# Nanobody mutations against the HopJ type III effector protein

The target was the HopJ type III effector protein: MAQELLAQLQAGTAKFSDVLAYIEARYQHTPTAFQNGAQQNAATENQGSAKVFSFAKLQGLDQAQTLSLFAEHYASVLATPEGTDHQNIRQFMQNGWDGVKFEGQALTEK

The starting nanobody, numbered sequentially rather than by an antibody scheme: QVQLQESGGGLVQAGGSLRLSCAASGTIVSDSIPGWYRQAPGKEREFVAAIPSEDITFYADSVKGRFTISRDNAKNTVYLQMNSLKPEDTAVYYCAVFNLNLRPRDQRWYWGQGTQVTVSS

This is the structural model for those sequences.
């Protein structure tokens, strides 16, 4: 399932909006709070990241595969190594899955 | 200590090719996110390419289709193949890695000292 999406990202044919559309076609999203390293995300914040992390966990993706799902936003982080934007991406780069904790289920199958 | 040693730079005519190498020690390339960055005189450092995994690569728009980043984990080395070089590619090229092993340190990016690439018209 996720491997086709990862191949499209590698080929440069998918954007972050395509990643979200892929997830939303297959899962019902419930806004959910989550911790990611030093970044605390309320249920009203960063729910695109909540979808990506929850989907990646369900698919068993490793840290590198998960980061690639952020598409052009991950590219932007890599282009600015000393930047402070996109903290959910930067925190996941530093801490990986060990730093991620959800307060509930953000995604359920349709 | 982490050390990154770039090599392969030099003078080349426009349309030519160069292959840059970055030998790493004190860190494991397969446990990192390697990338190449460049800085032309009087300009800010800019992103060229990154290879977060064997299957996932990113390129700046200005180099897509001409440059290829790769790595050889057995040699702990990162490469940048540069084809169809243009004078605009003239810069110091830096290898960098972001360490994915989660150690509590202030800085996770490690940088080489750079190698000069000069493309003449």
């Amino acid at each position: 399932m996720a491997q086709e999406l990862l191949a499209q990202l590698q080929a440069g044919t998918a954007k972050f909006s395509d990643v979200l559309a892929y997830i939303e076609a297959r899962y019902q999203h419930t806004p959910t709070a989550f911790q990611n390293g030093a970044q605390q995300n309320a249920a009203t914040e960063n729910q695109g990241s909540a979808k990506v992390f929850s989907f990646a966990k369900l698919q068993g993706l490793d840290q590198a595969q998960t980061l690639s799902l952020f598409a052009e936003h991950y590219a932007s982080v890599l282009a600015t190594p000393e930047g402070t934007d996109h903290q959910n991406i930067r925190q996941f780069m530093q801490n990986g899955w060990d730093g991620v904790k959800f307060e509930g289920q953000a995604l359920t199958e349709k | 200590q982490v050390q990154l040693q770039e090599s392969g730079g030099g003078l080349v005519q426009a349309g030519g090719s160069l292959r840059l190498s970055c030998a790493a020690s004190g860190t494991i390339v397969s446990d990192s996110i390697p990338g190449w960055y460049r800085q032309a005189p009087g300009k800010e450092r800019e992103f060229v390419a990154a290879i977060p995994s064997e299957d996932i690569t990113f390129y700046a728009d200005s180099v897509k289709g001409r440059f290829t980043i790769s790595r050889d984990n057995a040699k702990n080395t990162v490469y940048l193949q540069m084809n169809s070089l243009k004078p605009e590619d003239t810069a110091v090229y830096y290898c960098a890695v972001f360490n994915l092993n989660l150690r509590p340190r202030d800085q996770r990016w490690y940088w080489g000292q750079g190698t000069q690439v000069t493309v003449s018209s």

All structures and outcomes here were computed, and none was checked at the bench.

## CDR2 and the surface around target L78

The first candidate combined F58->S and R108->H. Swapped into the starting design, the pair impaired predicted binding. F58 in CDR2 had lain against target Y74, A75 and L78, whereas serine only grazed A75, and binder W109 also lost L78. H108 gained a contact with target Q94. Stripping cover from a hydrophobic patch was the likely cost, although the two mutations were not separated.

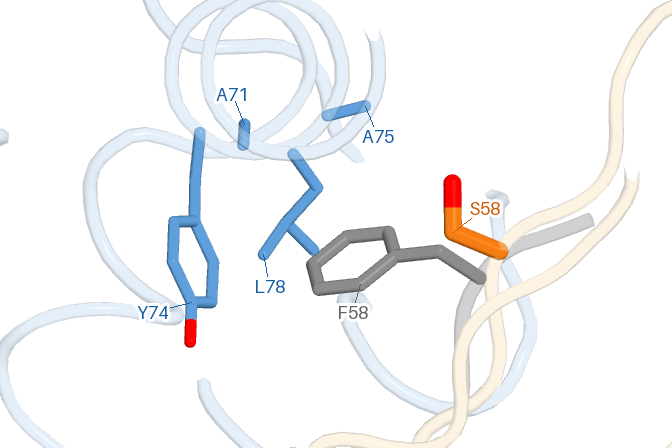
F58->S beside target Y74, A75 and L78, with the old side chain gray, the new one orange and target residues blue. In every panel, a dashed line is a polar contact in that particular model; the description keeps to bonds found in a majority of the models.

Next came S53->L, F58->L, F98->W and L100->Y. Honestly, this mutant looked like a wash in the prediction. L58 kept only target A75, and binder F47 lost target L78. Meanwhile, L53 reached target A64 and Q65, W98 traded contact with target Q94 for a hydrogen bond to the M93 backbone, and Y100 added target A64, L67 and a hydrogen bond to Y74. Gains and losses may have cancelled, and nothing was kept.

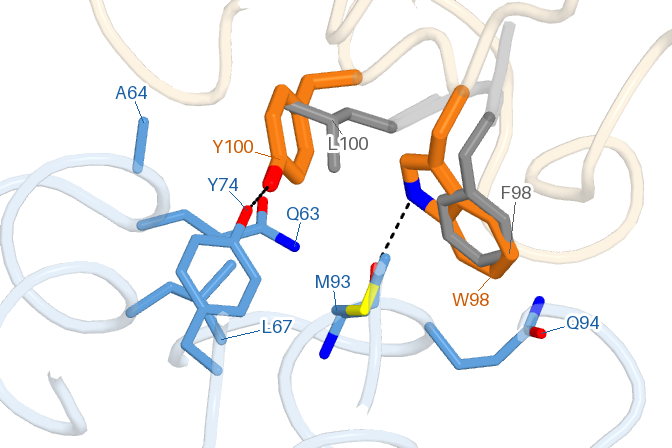
L100->Y and F98->W with target Q63, A64, L67, Y74, M93 and Q94.

A50->Y with L102->I made predicted binding far weaker. The complex could not be modelled reliably, so there were no new contacts to read. A50 had sat just within reach of target L78, while binder L102 had no lasting contact. My guess is that tyrosine was too bulky for the space at 50.

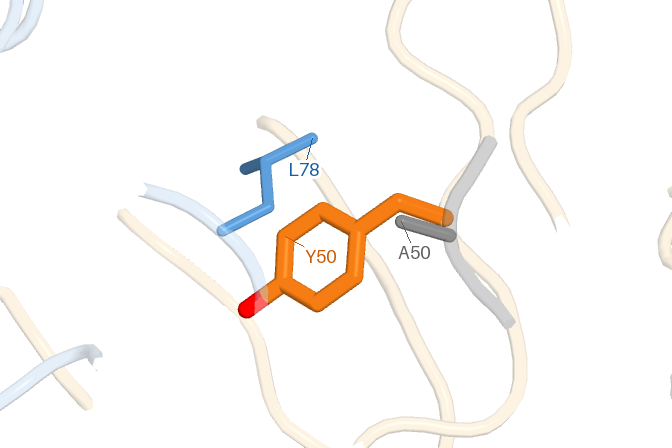
A50->Y near target L78.

The I56->N variant was predicted to bind about as well as the start, which remained the current lead. Isoleucine had brushed target Q10 and S68, and asparagine brushed L9 and S68. Such a loosely engaged side chain apparently had little to lose by turning polar.

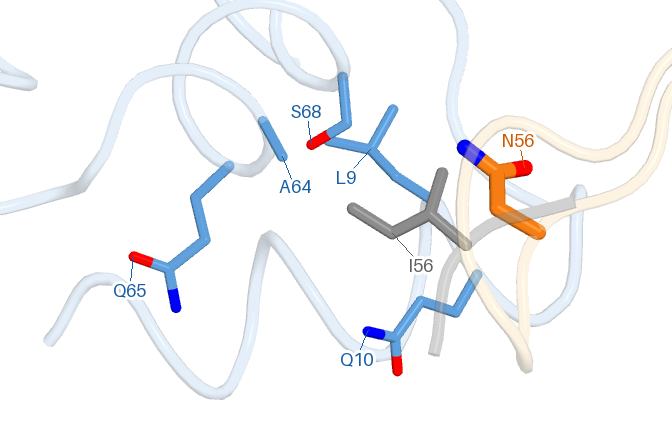
I56->N with target L9, Q10 and S68.

## CDR1 and the edges of the interface

Introduced together, I33->Y, L102->N, Q107->Y and R108->N impaired modelled binding. In CDR1, I33 had rested on target L78, but tyrosine met L67 and M93 instead, and binder W109 lost L78 too. The three CDR3 replacements made little or no contact. New hydrogen bonds from binder T57 to target Q10 did not rescue the candidate, suggesting that covering L78 mattered more.

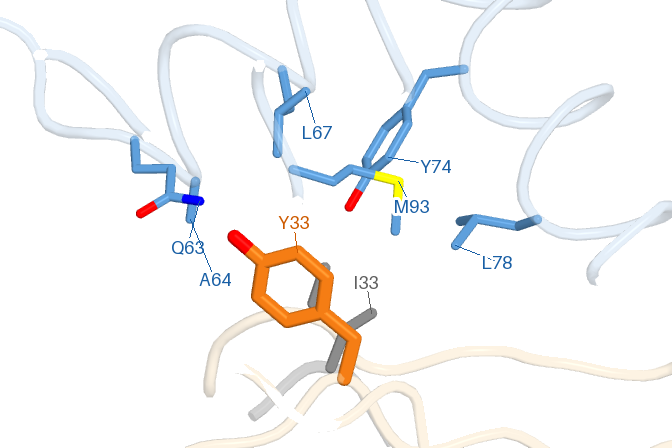
I33->Y with target L67, L78 and M93.

The N101->G mutant looked like a wash computationally and was dropped. Neither residue held a contact with the target, so there was no direct interaction to lose, and CDR3 seemed to tolerate the extra flexibility of glycine.

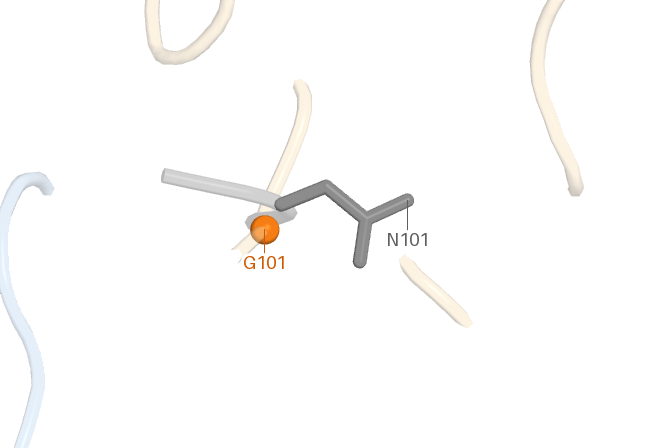
N101->G, with no target residue near enough to draw.

D31->T plus D55->G made predicted binding stronger, and this candidate became the current lead. Position 31 stayed off the target, and glycine gave up the contact between D55 and target Q10, so the contacts did not explain the gain. Removing negative charge or freeing the CDR2 backbone might have helped.

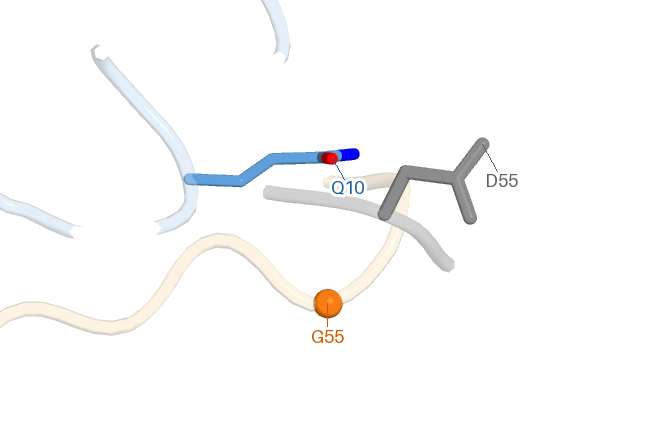
D55->G beside target Q10.

## The hydrophobic center

The variant carrying I33->V, S53->Q, F58->I and L100->I was predicted to bind worse than the current lead. V33 and I100 kept their respective target partners, L78 and Q63, and Q53 gained a hydrogen bond to target S68. However, I58 no longer reached target Y74, and binder F47 lost L78. Thinner coverage of that patch again seemed the likeliest cause.

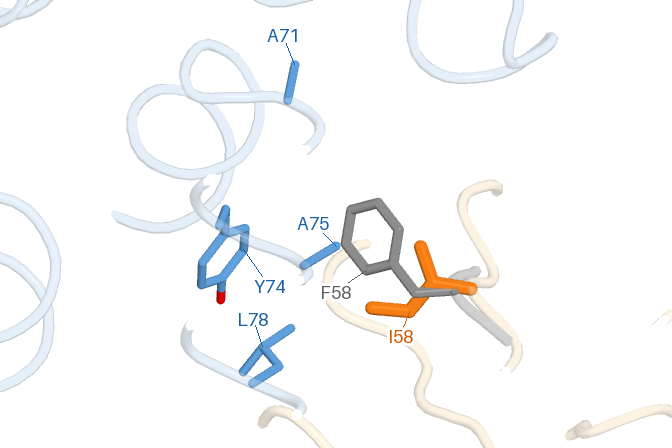
F58->I with target Y74, A75 and L78.

Swapped into the current lead alone, W109->H severely impaired predicted binding. This CDR3 tryptophan had spanned target L78 and P81, while histidine reached only P81. Binder P52 also lost L78, and I56 lost target Q10. The smaller, more polar ring probably could not replace the broad indole surface, and the losses in CDR2 hinted at a shift in how the nanobody sat.

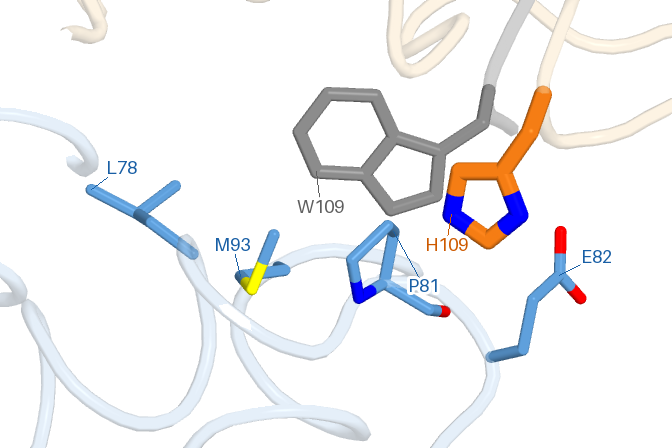
W109->H with target L78, P81, E82 and M93.

Honestly, the F98->I mutant looked like a big step backward in the prediction. Phenylalanine had pressed against target M93, which isoleucine merely skimmed, and binder I33 and P52 both came off target L78. Aromatic rings pair well with methionine, and hydrophobicity without that shape and reach was apparently not enough.

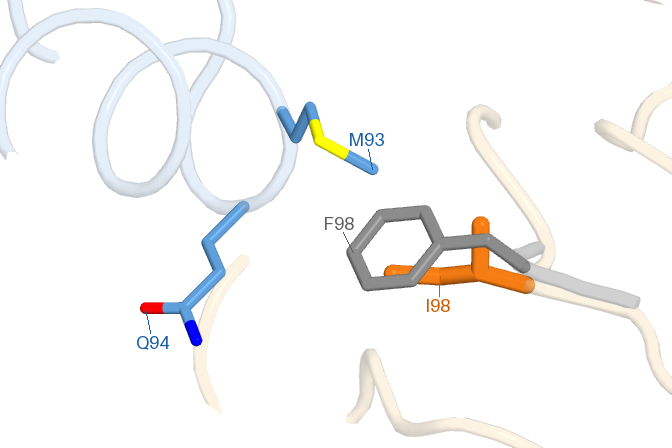
F98->I beside target M93 and Q94.

## CDR3 and target Q94

Q107->R made computed binding stronger and was carried forward. Glutamine already lay against target Q94 and hydrogen-bonded to it through the binder's backbone. Arginine kept both interactions and added a hydrogen bond to the backbone of Q94. Its long side chain ends in good donors for a carbonyl oxygen, which plausibly explained the gain.

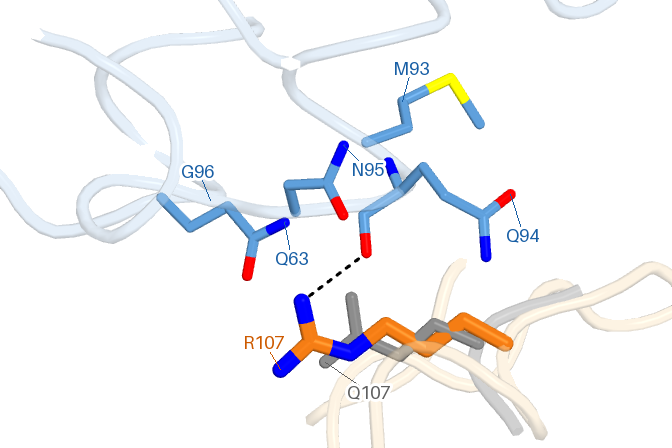
Q107->R with target M93, Q94 and N95.

The R107->S variant was expected to bind about as well, so arginine stayed. Serine still touched target Q94 and bonded to its backbone, although the bond from its own backbone disappeared, as did one between binder E54 and target Q10. This suggested that bonding to the Q94 backbone counted for more than length or positive charge.

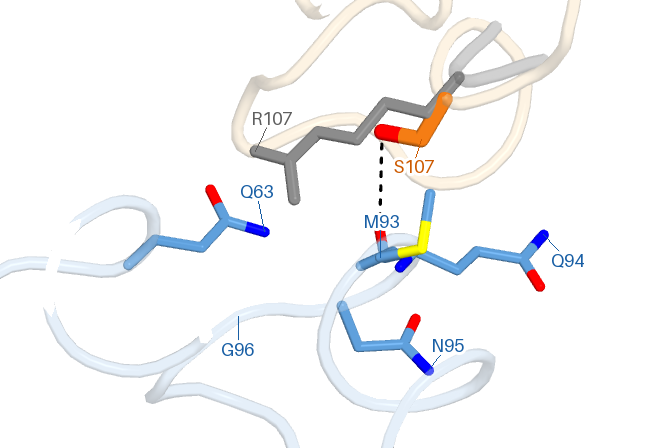
R107->S with target M93, Q94 and N95.

## The CDR2 and CDR3 flanks

Put into the current lead together, I28->S, P34->A, P52->V and S53->P boosted predicted binding, and all four were kept. Neither CDR1 position engaged the target. V52 held target Y74 but released L78, and P53 settled against target A64. Binder I33 gained Y74, A50 loosened from L78, and E54 exchanged its backbone bond to target Q10 for a hydrogen bond to S68. Moving the proline may have reshaped CDR2 favorably, but no single mutation could be credited.

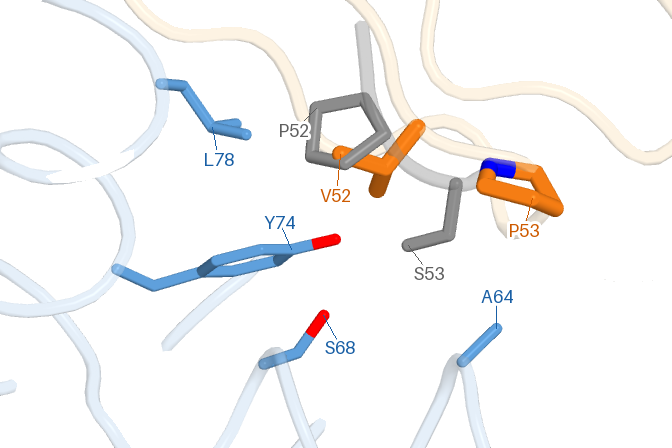
P52->V and S53->P with target A64, S68, Y74 and L78.

The mutant combining V52->T, E54->R, F98->L and R107->M looked, frankly, like a major predicted setback. No trustworthy binding arrangement emerged. The replaced residues had contacted target Y74, S68, M93 and Q94, so several parts of the interface changed at once. Losing the ring at 98 was a reasonable suspect, given the earlier isoleucine result.

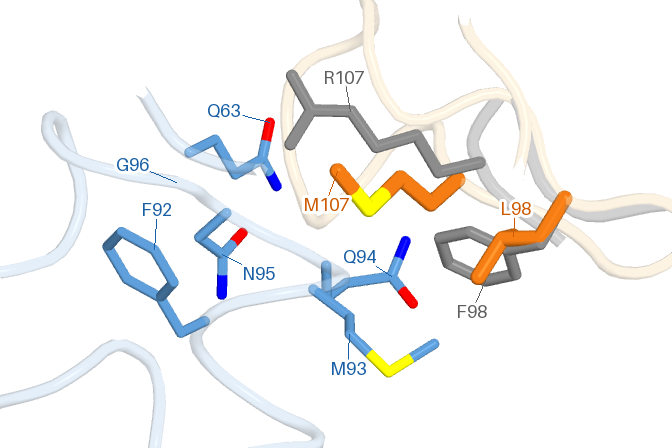
R107->M and F98->L laid onto the earlier design's pose, near target M93, Q94 and N95.

A50->P with I56->V made modelled binding weaker. Proline gained firmer contact with target L78, but binder F47 lost that residue and F58 lost target Y74. The shorter V56 kept target Q10 and let go of L9. Proline may have disturbed its strand and neighbors, though the trimming at 56 could also have contributed.

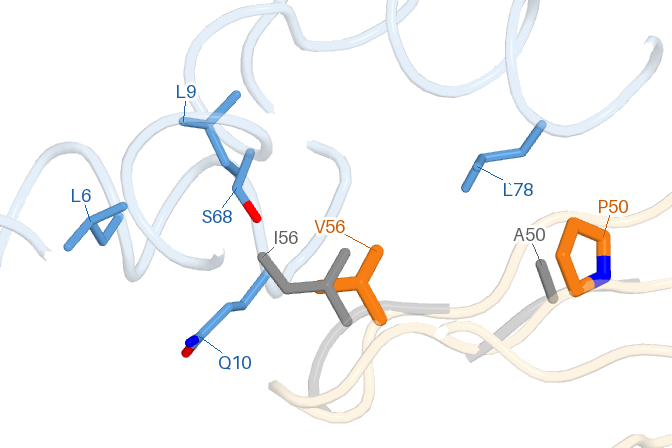
I56->V and A50->P with target L9, Q10 and L78.

The variant with E54->Y, F58->P, L100->Y and R107->L was predicted to bind worse. Y54 lay against target L6, Q10 and Q65 but gave up the S68 hydrogen bond. P58 lost target Y74, L107 lost arginine's bonds to the backbones of target M93 and Q94, and Y100 found no new partners. Other contacts shifted both ways, and the added nonpolar contact apparently did not repay the losses.

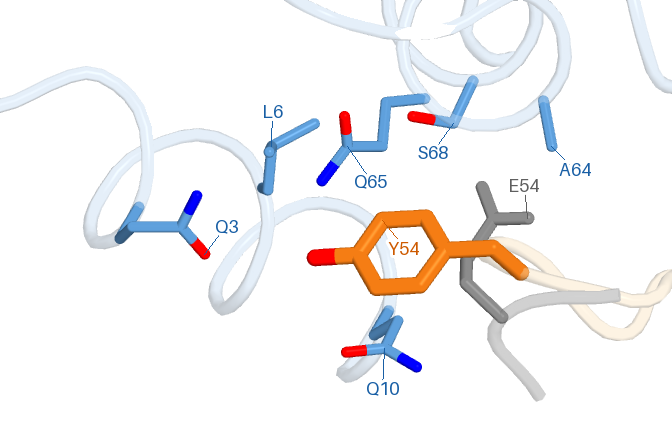
E54->Y with target L6, Q10, Q65 and S68.

Swapped into the current lead, I33->T, L100->I, P104->T and R107->L sharply impaired predicted binding. T33 kept target L78 and hydrogen-bonded to Y74, and I100 kept leucine's partners. However, T104 lost proline's backbone bond to target Q94 and its contact with N95, while L107 touched Q94 without any hydrogen bond. Binder F47 also lost L78. Undoing the network around Q94 was plausibly the main cost.

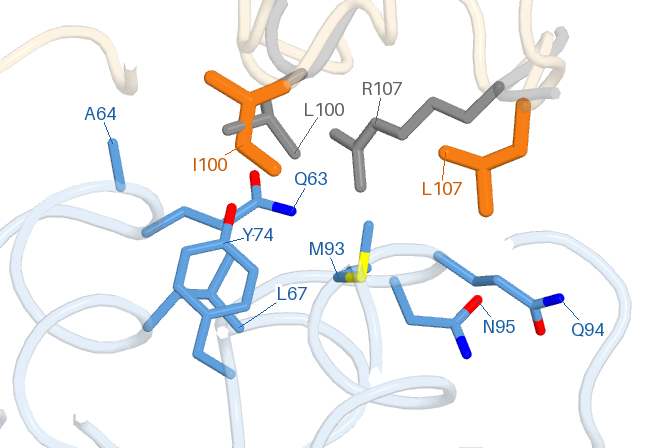
L100->I and R107->L with target Q63, A64, L67, M93 and Q94.

## What the target wants from a binder

The best design carried I28->S, D31->T, P34->A, P52->V, S53->P, D55->G and Q107->R. It was predicted to bind far better than the start, with a confidently modelled interface.

Its sequence: QVQLQESGGGLVQAGGSLRLSCAASGTSVSTSIAGWYRQAPGKEREFVAAIVPEGITFYADSVKGRFTISRDNAKNTVYLQMNSLKPEDTAVYYCAVFNLNLRPRDRRWYWGQGTQVTVSS

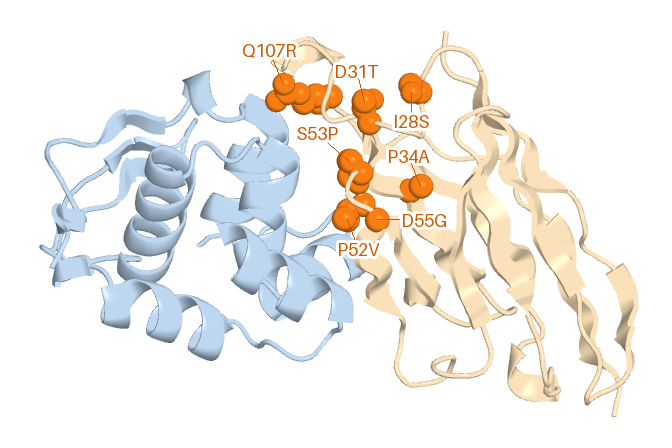
The final complex, with the target pale blue, the binder pale orange and side chains that differ from the start as orange spheres.

The predictions favored broad hydrophobic cover over target Y74, L78 and P81, supplied by binder I33, F47, V52, F58, W109 and W111, with Y37 hydrogen-bonding to the L78 backbone. Single mutations made the clearest case for large aromatics at W109 and at F98, which met target M93. Support for phenylalanine at 58 and a small alanine at 50 came only from combined mutations.

Around that center, they favored a side chain at 107 that bonded to the backbone of target Q94, as arginine and serine did, with P104 alongside. On the other flank, binder L100 covered target Q63, A64 and L67, P53 met A64, E54 bonded to S68, and I56 lay against L9 and Q10.

On this computed evidence, I would avoid shrinking the central aromatics, putting tyrosine or proline at 50, or trading the hydrogen bonds around target Q94 for plain hydrophobic contact.